Researcher: The target is bacterial thioredoxin: MSDGKATVSVTDDSFSDDVLSSSTPVLVDFWATWCGPCKMVAPVLEEIATEKAGQLTVAKIDVDANPATARDFQVVSIPTMILFKDGAPVKRIVGAKGKAALLRELADVV

The starting antibody Fv is: VH: QITLKESGPTLVKPTQTLTLTCTVSGFSDAGYMDNWIRQPPGKALEWLGVIAYSDLIYYNAAFMSRLTITKDNSKNQVVLTMNNMDPVDTATYYCARRIFYPDGEIKAYWGQGTLVTVSS VL: DIQMTQSPSSLSASVGDRVTITCKASQDIGYDLAWYQQKPGKAPKLLIYDASSRATGVPDRFSGSGYGTDFTFTISSLQPEDIATYFCQQYFEPPFTFGQGTKLEIK

Backbone model:
């Protein structure tokens, strides 16, 4: 069964509770519907979210609907993924990456 | 529906700065990108840059050093500024909005275009 | 930058003919390809988006297909009003580049 719910959606309003206050590291994907590379990375992020459940949360935030968080974390291109741990950004990944490349970027945390 | 109209000078001298304004009428009910595109006479369309609803901006690298796109939400305007104009920049300049709906539909609205001639 | 190579650069056909234009992307763009029609003195008009979906109000004789790098645009039965230049455009990632265009004439 494909679990299309492994990643979670977050908003400007929910970001503090769902990301900054999380007890697990959270990888946040900044995306928009017009972004081709965002669409190609989305299934990769679903796979990672499934495989790393309990160790890592993978969240997605639509920058058109939620511009404040993108501004707050200085996201100037998409896709951009930011890894949060203990309420702080600890790694920034710019551009679409394959699964192996993303896992290498995340290896020192998860 | 949405309409777009380009306005600005039609004649510019070499080295001068071109400023074009795109005025948008109507309401967009989904995320969108406002593009600037030009077409030299008898030639292909050239994409210049875009500003998204989220204020993300992308420029064509070939023009990046002399190109600025801004918007004024109070007037529903998107502004193109292009420095150091040259006769090779003579073209019809278009603004265009592409709207991306959640169900996958895409709509595109183009202005009528404005011919800008760069000549001594 | 993603290069869009369009073929042919021009073609001439008779009313009723099937017309095919191709567009090749220099890298995988998924379905993020549009086809535009541009009549002389006019702005381009969107005909096809996402490689194969017809825009609202576009006649059934216009169709598109493809995925990845190779895309095809077809007019199933050419009409006199279809005299135009046709462009493909990728919108996978900026710069959102255009093909060089195909000028279509009626014999």
């Amino acid at each position: 069964m494909s679990d299309g719910k492994a990643t979670v959606s977050v908003t400007d309003d929910s970001f503090s509770d769902d990301v900054l206050s999380s007890s697990t590291p959270v990888l946040v994907d900044f995306w928009a519907t017009w972004c081709g590379p965002c669409k190609m990375v989305a299934p990769v992020l679903e796979e990672i979210a499934t495989e790393k459940a309990g160790q890592l949360t993978v969240a997605k935030i639509d920058v058109d609907a939620n511009p404040a968080t993108a501004r707050d974390f200085q996201v100037v291109s998409i896709p951009t993924m930011i890894l949060f741990k203990d309420g702080a950004p600890v790694k920034r990944i710019v551009g679409a990456k394959g699964k192996a490349a993303l896992l290498r970027e995340l290896a020192d945390v998860v | 529906q949405i309409t777009l109209k380009e306005s600005g000078p039609t004649l510019v001298k070499p080295t001068q700065t071109l400023t074009l304004t795109c005025t948008v009428s109507g309401f967009s009910d989904a995320g969108y990108m406002d593009n600037w595109i030009r077409q030299p006479p008898g030639k292909a369309l050239e994409w210049l840059g875009v500003i998204a609803y989220s204020d993300l901006i992308y420029y064509n690298a070939a023009f990046m050093s002399r190109l600025t796109i801004t918007k004024d939400n109070s007037k529903n305007q998107v502004v193109l500024t292009m420095n150091n104009m040259d006769p090779v920049d003579t073209a019809t300049y278009y603004c265009a909005r592409r709207i991306f709906y959640p169900d996958g539909e895409i709509k595109a609205y183009w202005g009528q275009g404005t011919l800008v001639t760069v000549s001594s | 930058d993603i290069q869009m190579t369009q073929s042919p650069s021009s073609l001439s056909a008779s009313v009723g003919d099937r017309v095919t234009i191709t567009c090749k992307a220099s890298q995988d763009i998924g379905y993020d390809l549009a086809w535009y029609q541009q009549k002389p003195g006019k702005a381009p008009k969107l005909l096809i988006y996402d490689a194969s979906s017809r825009a609202t109000g576009v006649p059934d004789r216009f169709s598109g297909s493809g995925y990845g790098t190779d895309f095809t645009f077809t007019i199933s039965s050419l009409q006199p009003e279809d005299i135009a230049t046709y462009f493909c455009q990728q919108y996978f990632e900026p710069p959102f580049t255009f093909g060089q265009g195909t000028k279509l004439e009626i014999k």

Modeller: Every structure and binding outcome discussed here is computed rather than measured.

Researcher: Numbering each chain sequentially, what does H:Y53W do in the first round?

Modeller: Predicted binding is weaker. H:Tyr53, in CDR-H2, rests against target Asp64, whereas the tryptophan variant cannot be placed reliably. A larger, less polar ring may be a poor neighbour for that carboxylate.

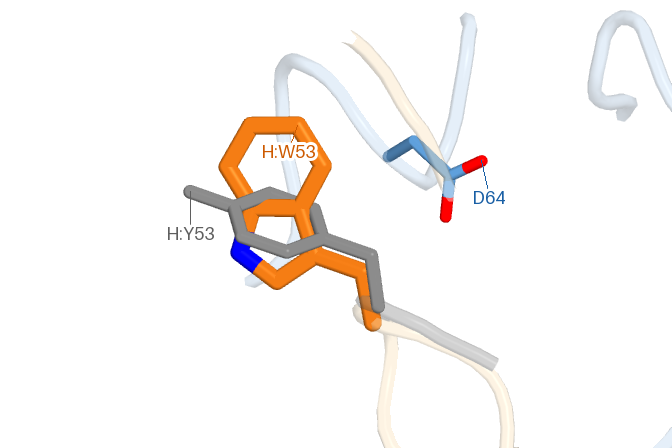
H:Y53W beside target Asp64, with the old side chain gray, the new one orange and the target blue. In every panel, a dashed line is a polar contact in that particular model; some don't hold up in repeat predictions, and the text doesn't count them.

Researcher: What about H:L56S, in the same loop?

Modeller: It makes predicted binding much weaker. H:Leu56 lies against target Trp34, Val76 and Ile78, and with serine the binding mode is uncertain. A small polar side chain probably cannot cover this hydrophobic patch.

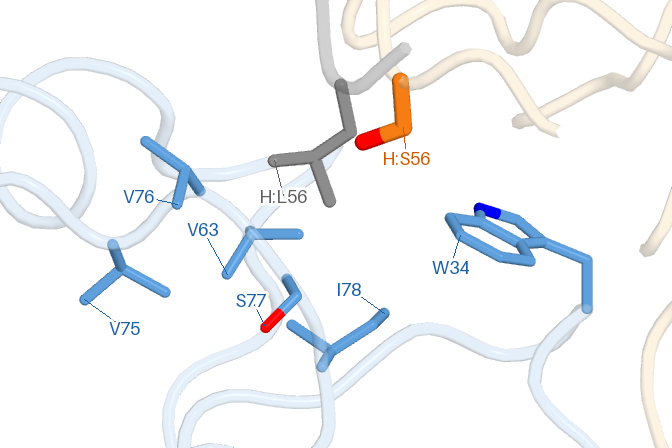
H:L56S with target Trp34, Val76, Ile78 and nearby residues.

Researcher: And H:S54N?

Modeller: Predicted binding is far weaker. H:Ser54 in CDR-H2 touches target Val63 and Asp64, with hydrogen bonds to Asp64 that include a backbone interaction. Asparagine yields no dependable pose. It is also polar, but its extra length may spoil that close geometry.

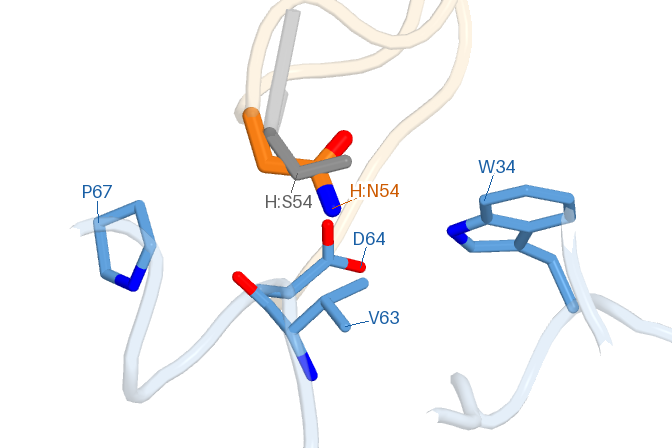
H:S54N laid onto the parent's pose, near target Trp34, Val63, Asp64 and Pro67.

Researcher: How does L:F92S fare in the light chain?

Modeller: Much weaker binding is predicted. L:Phe92 in CDR-L3 covers target Gly36, Pro37 and Met40, and its backbone hydrogen-bonds to that of Gly36. The serine complex is uncertain, plausibly because so much nonpolar surface is removed.

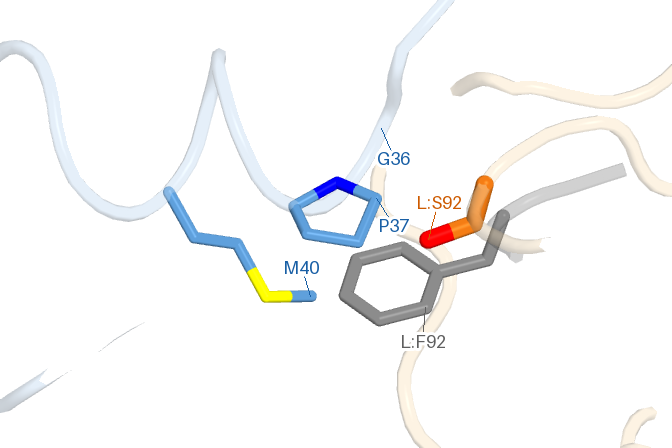
L:F92S with target Gly36, Pro37 and Met40.

Researcher: What happens with H:Y53K?

Modeller: Predicted binding is much stronger, and this variant becomes the parent. Lysine sits against target Asp64 as tyrosine does, and H:Phe100 in CDR-H3 gains contact with target Thr33. A positive charge near the aspartate probably helps, although no salt bridge is modelled.

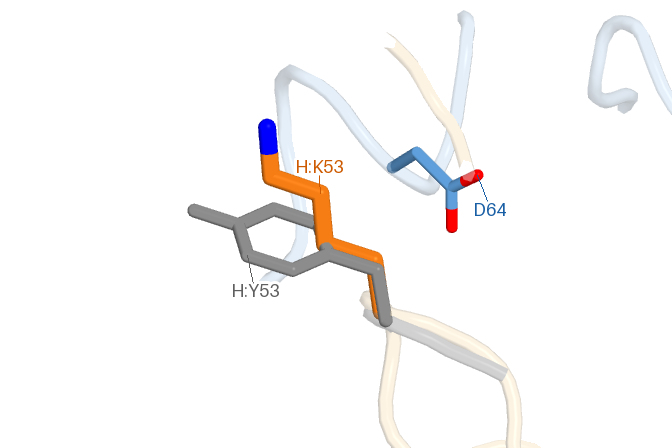
H:Y53K beside target Asp64.

Researcher: On that parent, what does H:Y58A do?

Modeller: Binding is predicted to be weaker. H:Tyr58 in CDR-H2 leans on target Trp34 and Ser77 and hydrogen-bonds to the backbone of target Ile78. Alanine keeps no consistent contact, presumably because it has neither the ring's reach nor its hydroxyl.

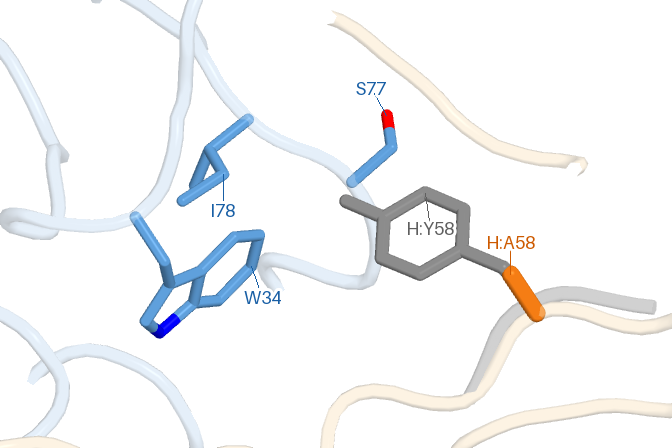
H:Y58A with target Trp34, Ser77 and Ile78.

Researcher: What does H:S54N give with H:Lys53 in place?

Modeller: Again, predicted binding is much weaker. The parent's serine still touches target Val63 and hydrogen-bonds to Asp64, while the asparagine variant has no reliable placement. The preference for serine holds with either neighbour.

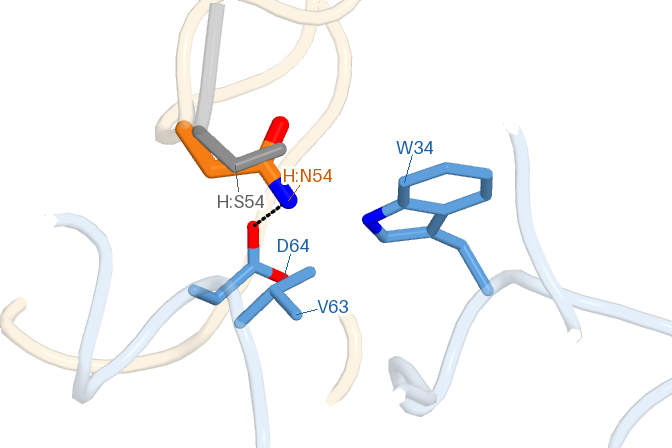
H:S54N with target Trp34, Val63 and Asp64.

Researcher: And L:E93L?

Modeller: That mutation weakens predicted binding. Glutamate and leucine both touch target Pro37 from CDR-L3, but with leucine, neighbouring L:Phe92 loses its backbone hydrogen bond to target Gly36. A hydrophobic residue can suit a proline surface, yet here it may shift the loop.

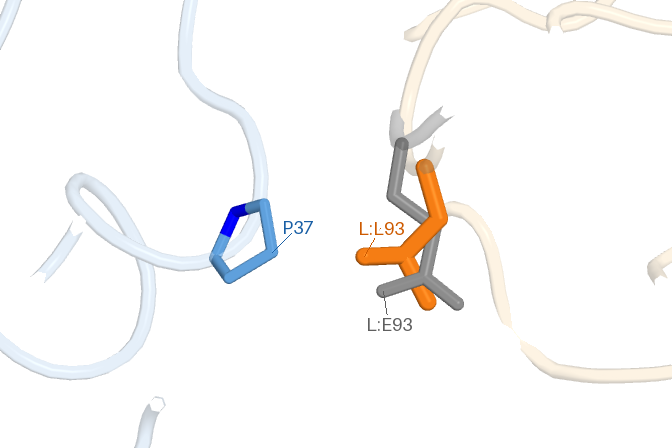
L:E93L beside target Pro37.

Researcher: How does the round with H:A52R turn out?

Modeller: Predicted binding comes out weaker. H:Ala52 in CDR-H2 touches target Trp34. Arginine instead forms a salt bridge with target Asp64, hydrogen-bonds to the Thr33 backbone and touches Ile78. Meanwhile target Trp34 loses H:Leu56 and H:Tyr58 and meets H:Ile106 and L:Tyr91. Rearranging the packing around that indole seems to cost more than the new polar bonds return.

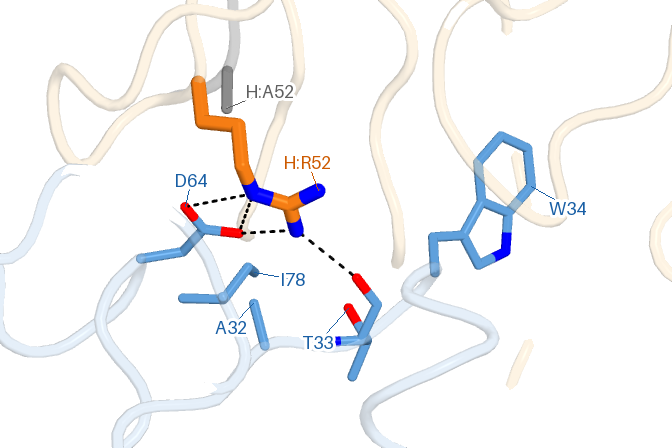
H:A52R with target Ala32, Thr33, Trp34, Asp64 and Ile78.

Researcher: What about L:F92Q?

Modeller: The prediction is weaker binding. Glutamine still touches target Gly36, but lacks phenylalanine's backbone hydrogen bond there and its contacts with target Pro37 and Met40. A polar amide appears poorly matched to those nonpolar side chains.

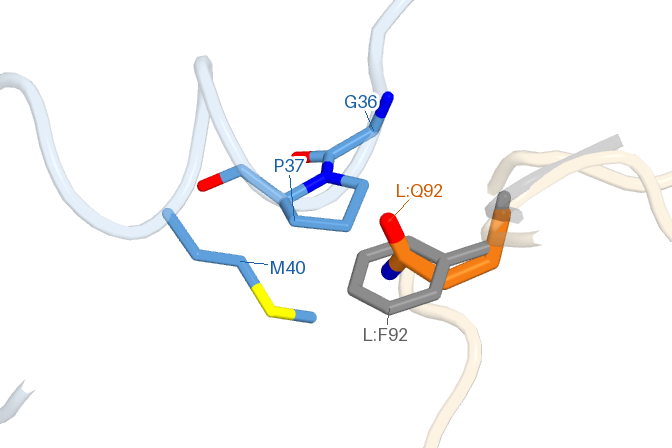
L:F92Q with target Gly36, Pro37 and Met40.

Researcher: What does H:M33W do in CDR-H1?

Modeller: It leaves predicted binding far weaker. H:Met33 rests on target Trp34, and no trustworthy pose emerges with tryptophan in its place. A second bulky, rigid indole may not fit where several binder residues already converge.

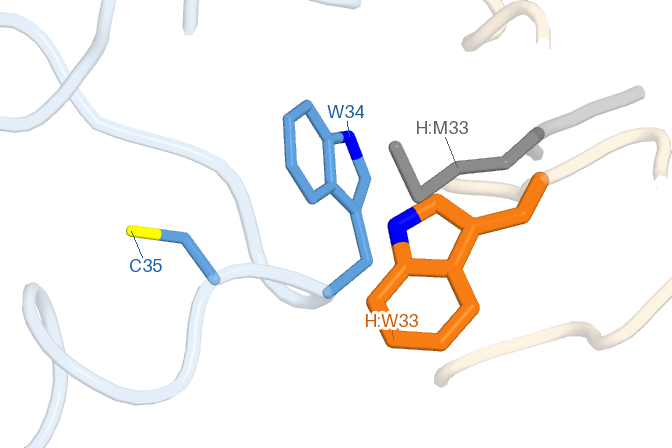
H:M33W with target Trp34 and Cys35.

Researcher: And H:M33L?

Modeller: Predicted binding is stronger, so leucine joins H:Lys53 in the parent. Like methionine, it contacts target Trp34, though H:Phe100 no longer touches target Thr33. The contacts alone do not explain the gain. Perhaps a compact, less flexible hydrophobic side chain fits the indole better.

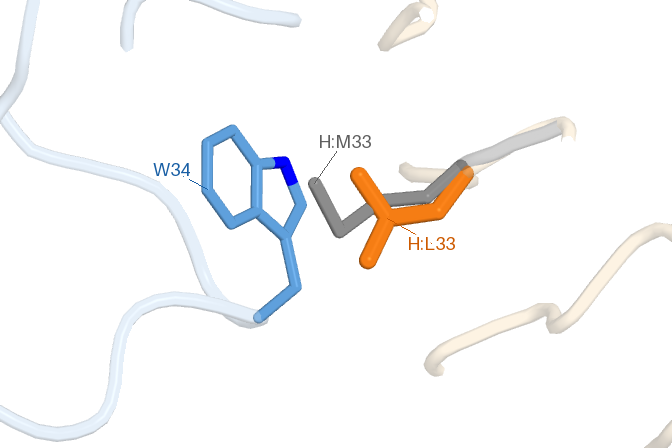
H:M33L beside target Trp34.

Researcher: What comes of H:G31S?

Modeller: Stronger binding is predicted, and the mutation is carried forward. H:Gly31 in CDR-H1 only grazes target Thr33 and Asp64. Serine settles against Asp64 and hydrogen-bonds to it, so the benefit likely comes from giving the aspartate another small polar partner.

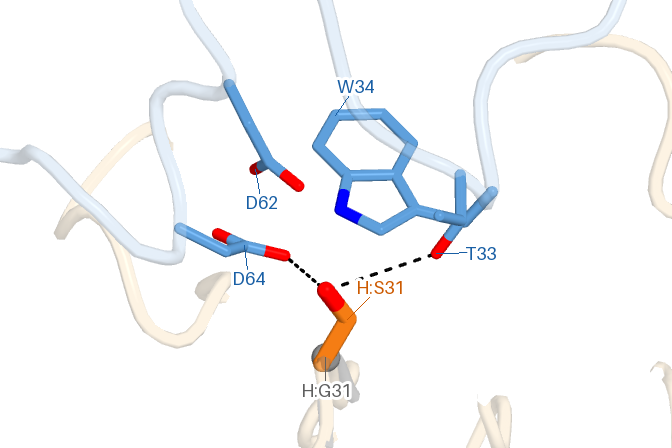
H:G31S with target Thr33, Trp34, Asp62 and Asp64.

Researcher: How does H:K53H compare with this parent?

Modeller: Its predicted binding is weaker, and lysine stays. Both residues touch target Asp64, so the contacts do not separate them. Histidine is mostly uncharged at neutral pH, which fits the idea that lysine's charge gives it an advantage over the rings tried here.

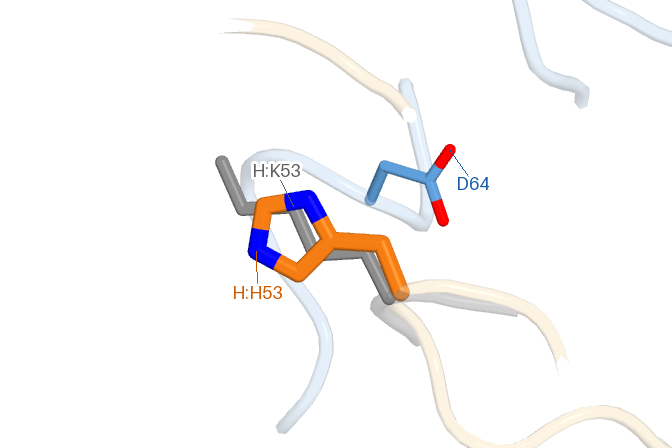
H:K53H beside target Asp64.

Researcher: What is the effect of L:F92L?

Modeller: Predicted binding weakens. Leucine keeps the backbone hydrogen bond and the contacts with target Gly36 and Met40, but misses Pro37. L:Asp32 in CDR-L1 also loses its salt bridge to target Lys39. Hydrophobicity alone seems insufficient, and phenylalanine's broad ring may help seat the light chain.

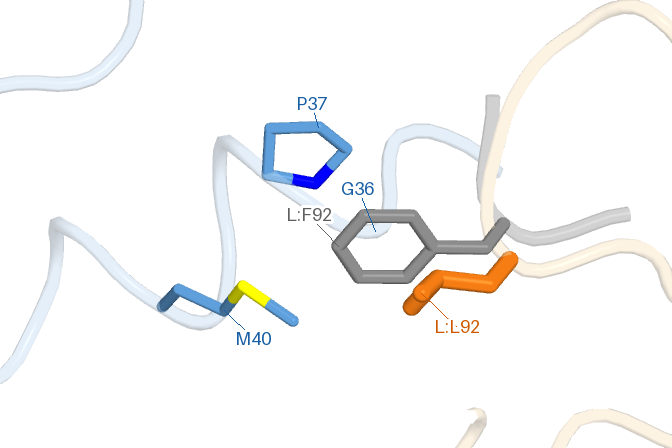
L:F92L with target Gly36, Pro37 and Met40.

Researcher: And H:Y32L?

Modeller: Predicted binding is essentially unchanged, and the parent is kept. Tyrosine and leucine both merely brush target Trp34 and Asp64, suggesting that this CDR-H1 side chain contributes little to the interface.

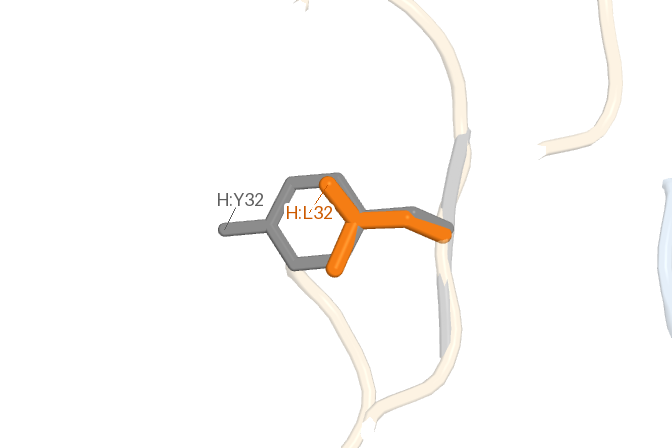
H:Y32L, with no target residue near enough to be drawn.

Researcher: Which design ranks highest overall?

Modeller: The one carrying H:G31S, H:M33L and H:Y53K. Its predicted binding is much stronger than the starting design's, and its interface is modelled with confidence.

Its sequence is: VH: QITLKESGPTLVKPTQTLTLTCTVSGFSDASYLDNWIRQPPGKALEWLGVIAKSDLIYYNAAFMSRLTITKDNSKNQVVLTMNNMDPVDTATYYCARRIFYPDGEIKAYWGQGTLVTVSS VL: DIQMTQSPSSLSASVGDRVTITCKASQDIGYDLAWYQQKPGKAPKLLIYDASSRATGVPDRFSGSGYGTDFTFTISSLQPEDIATYFCQQYFEPPFTFGQGTKLEIK

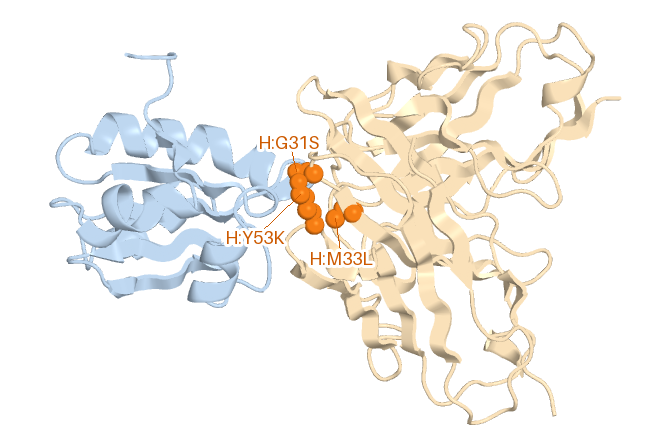
The whole final complex, with the target pale blue, the binder pale orange and the side chains that differ from the start as orange spheres.

Researcher: What does this target want from a binder?

Modeller: The predictions favor a snug hydrophobic surround for target Trp34, made of small H:Ala52, aliphatic H:Leu33 and H:Leu56, and aromatic H:Tyr58 and H:Phe100, though that phenylalanine is never varied. Around target Asp64, they favor small hydrogen-bonding residues, H:Ser31 and H:Ser54, with positive H:Lys53 alongside. On the light chain, they favor aromatic L:Phe92 across target Gly36, Pro37 and Met40, with L:Glu93 retained beside it and L:Asp32 paired with target Lys39.

They disfavor bulky replacements for H:Leu33 or H:Ala52, rings in place of H:Lys53, and asparagine in place of H:Ser54. They also argue against trimming H:Leu56, H:Tyr58 or L:Phe92. A new polar contact looks most useful when it leaves the packing around target Trp34 intact.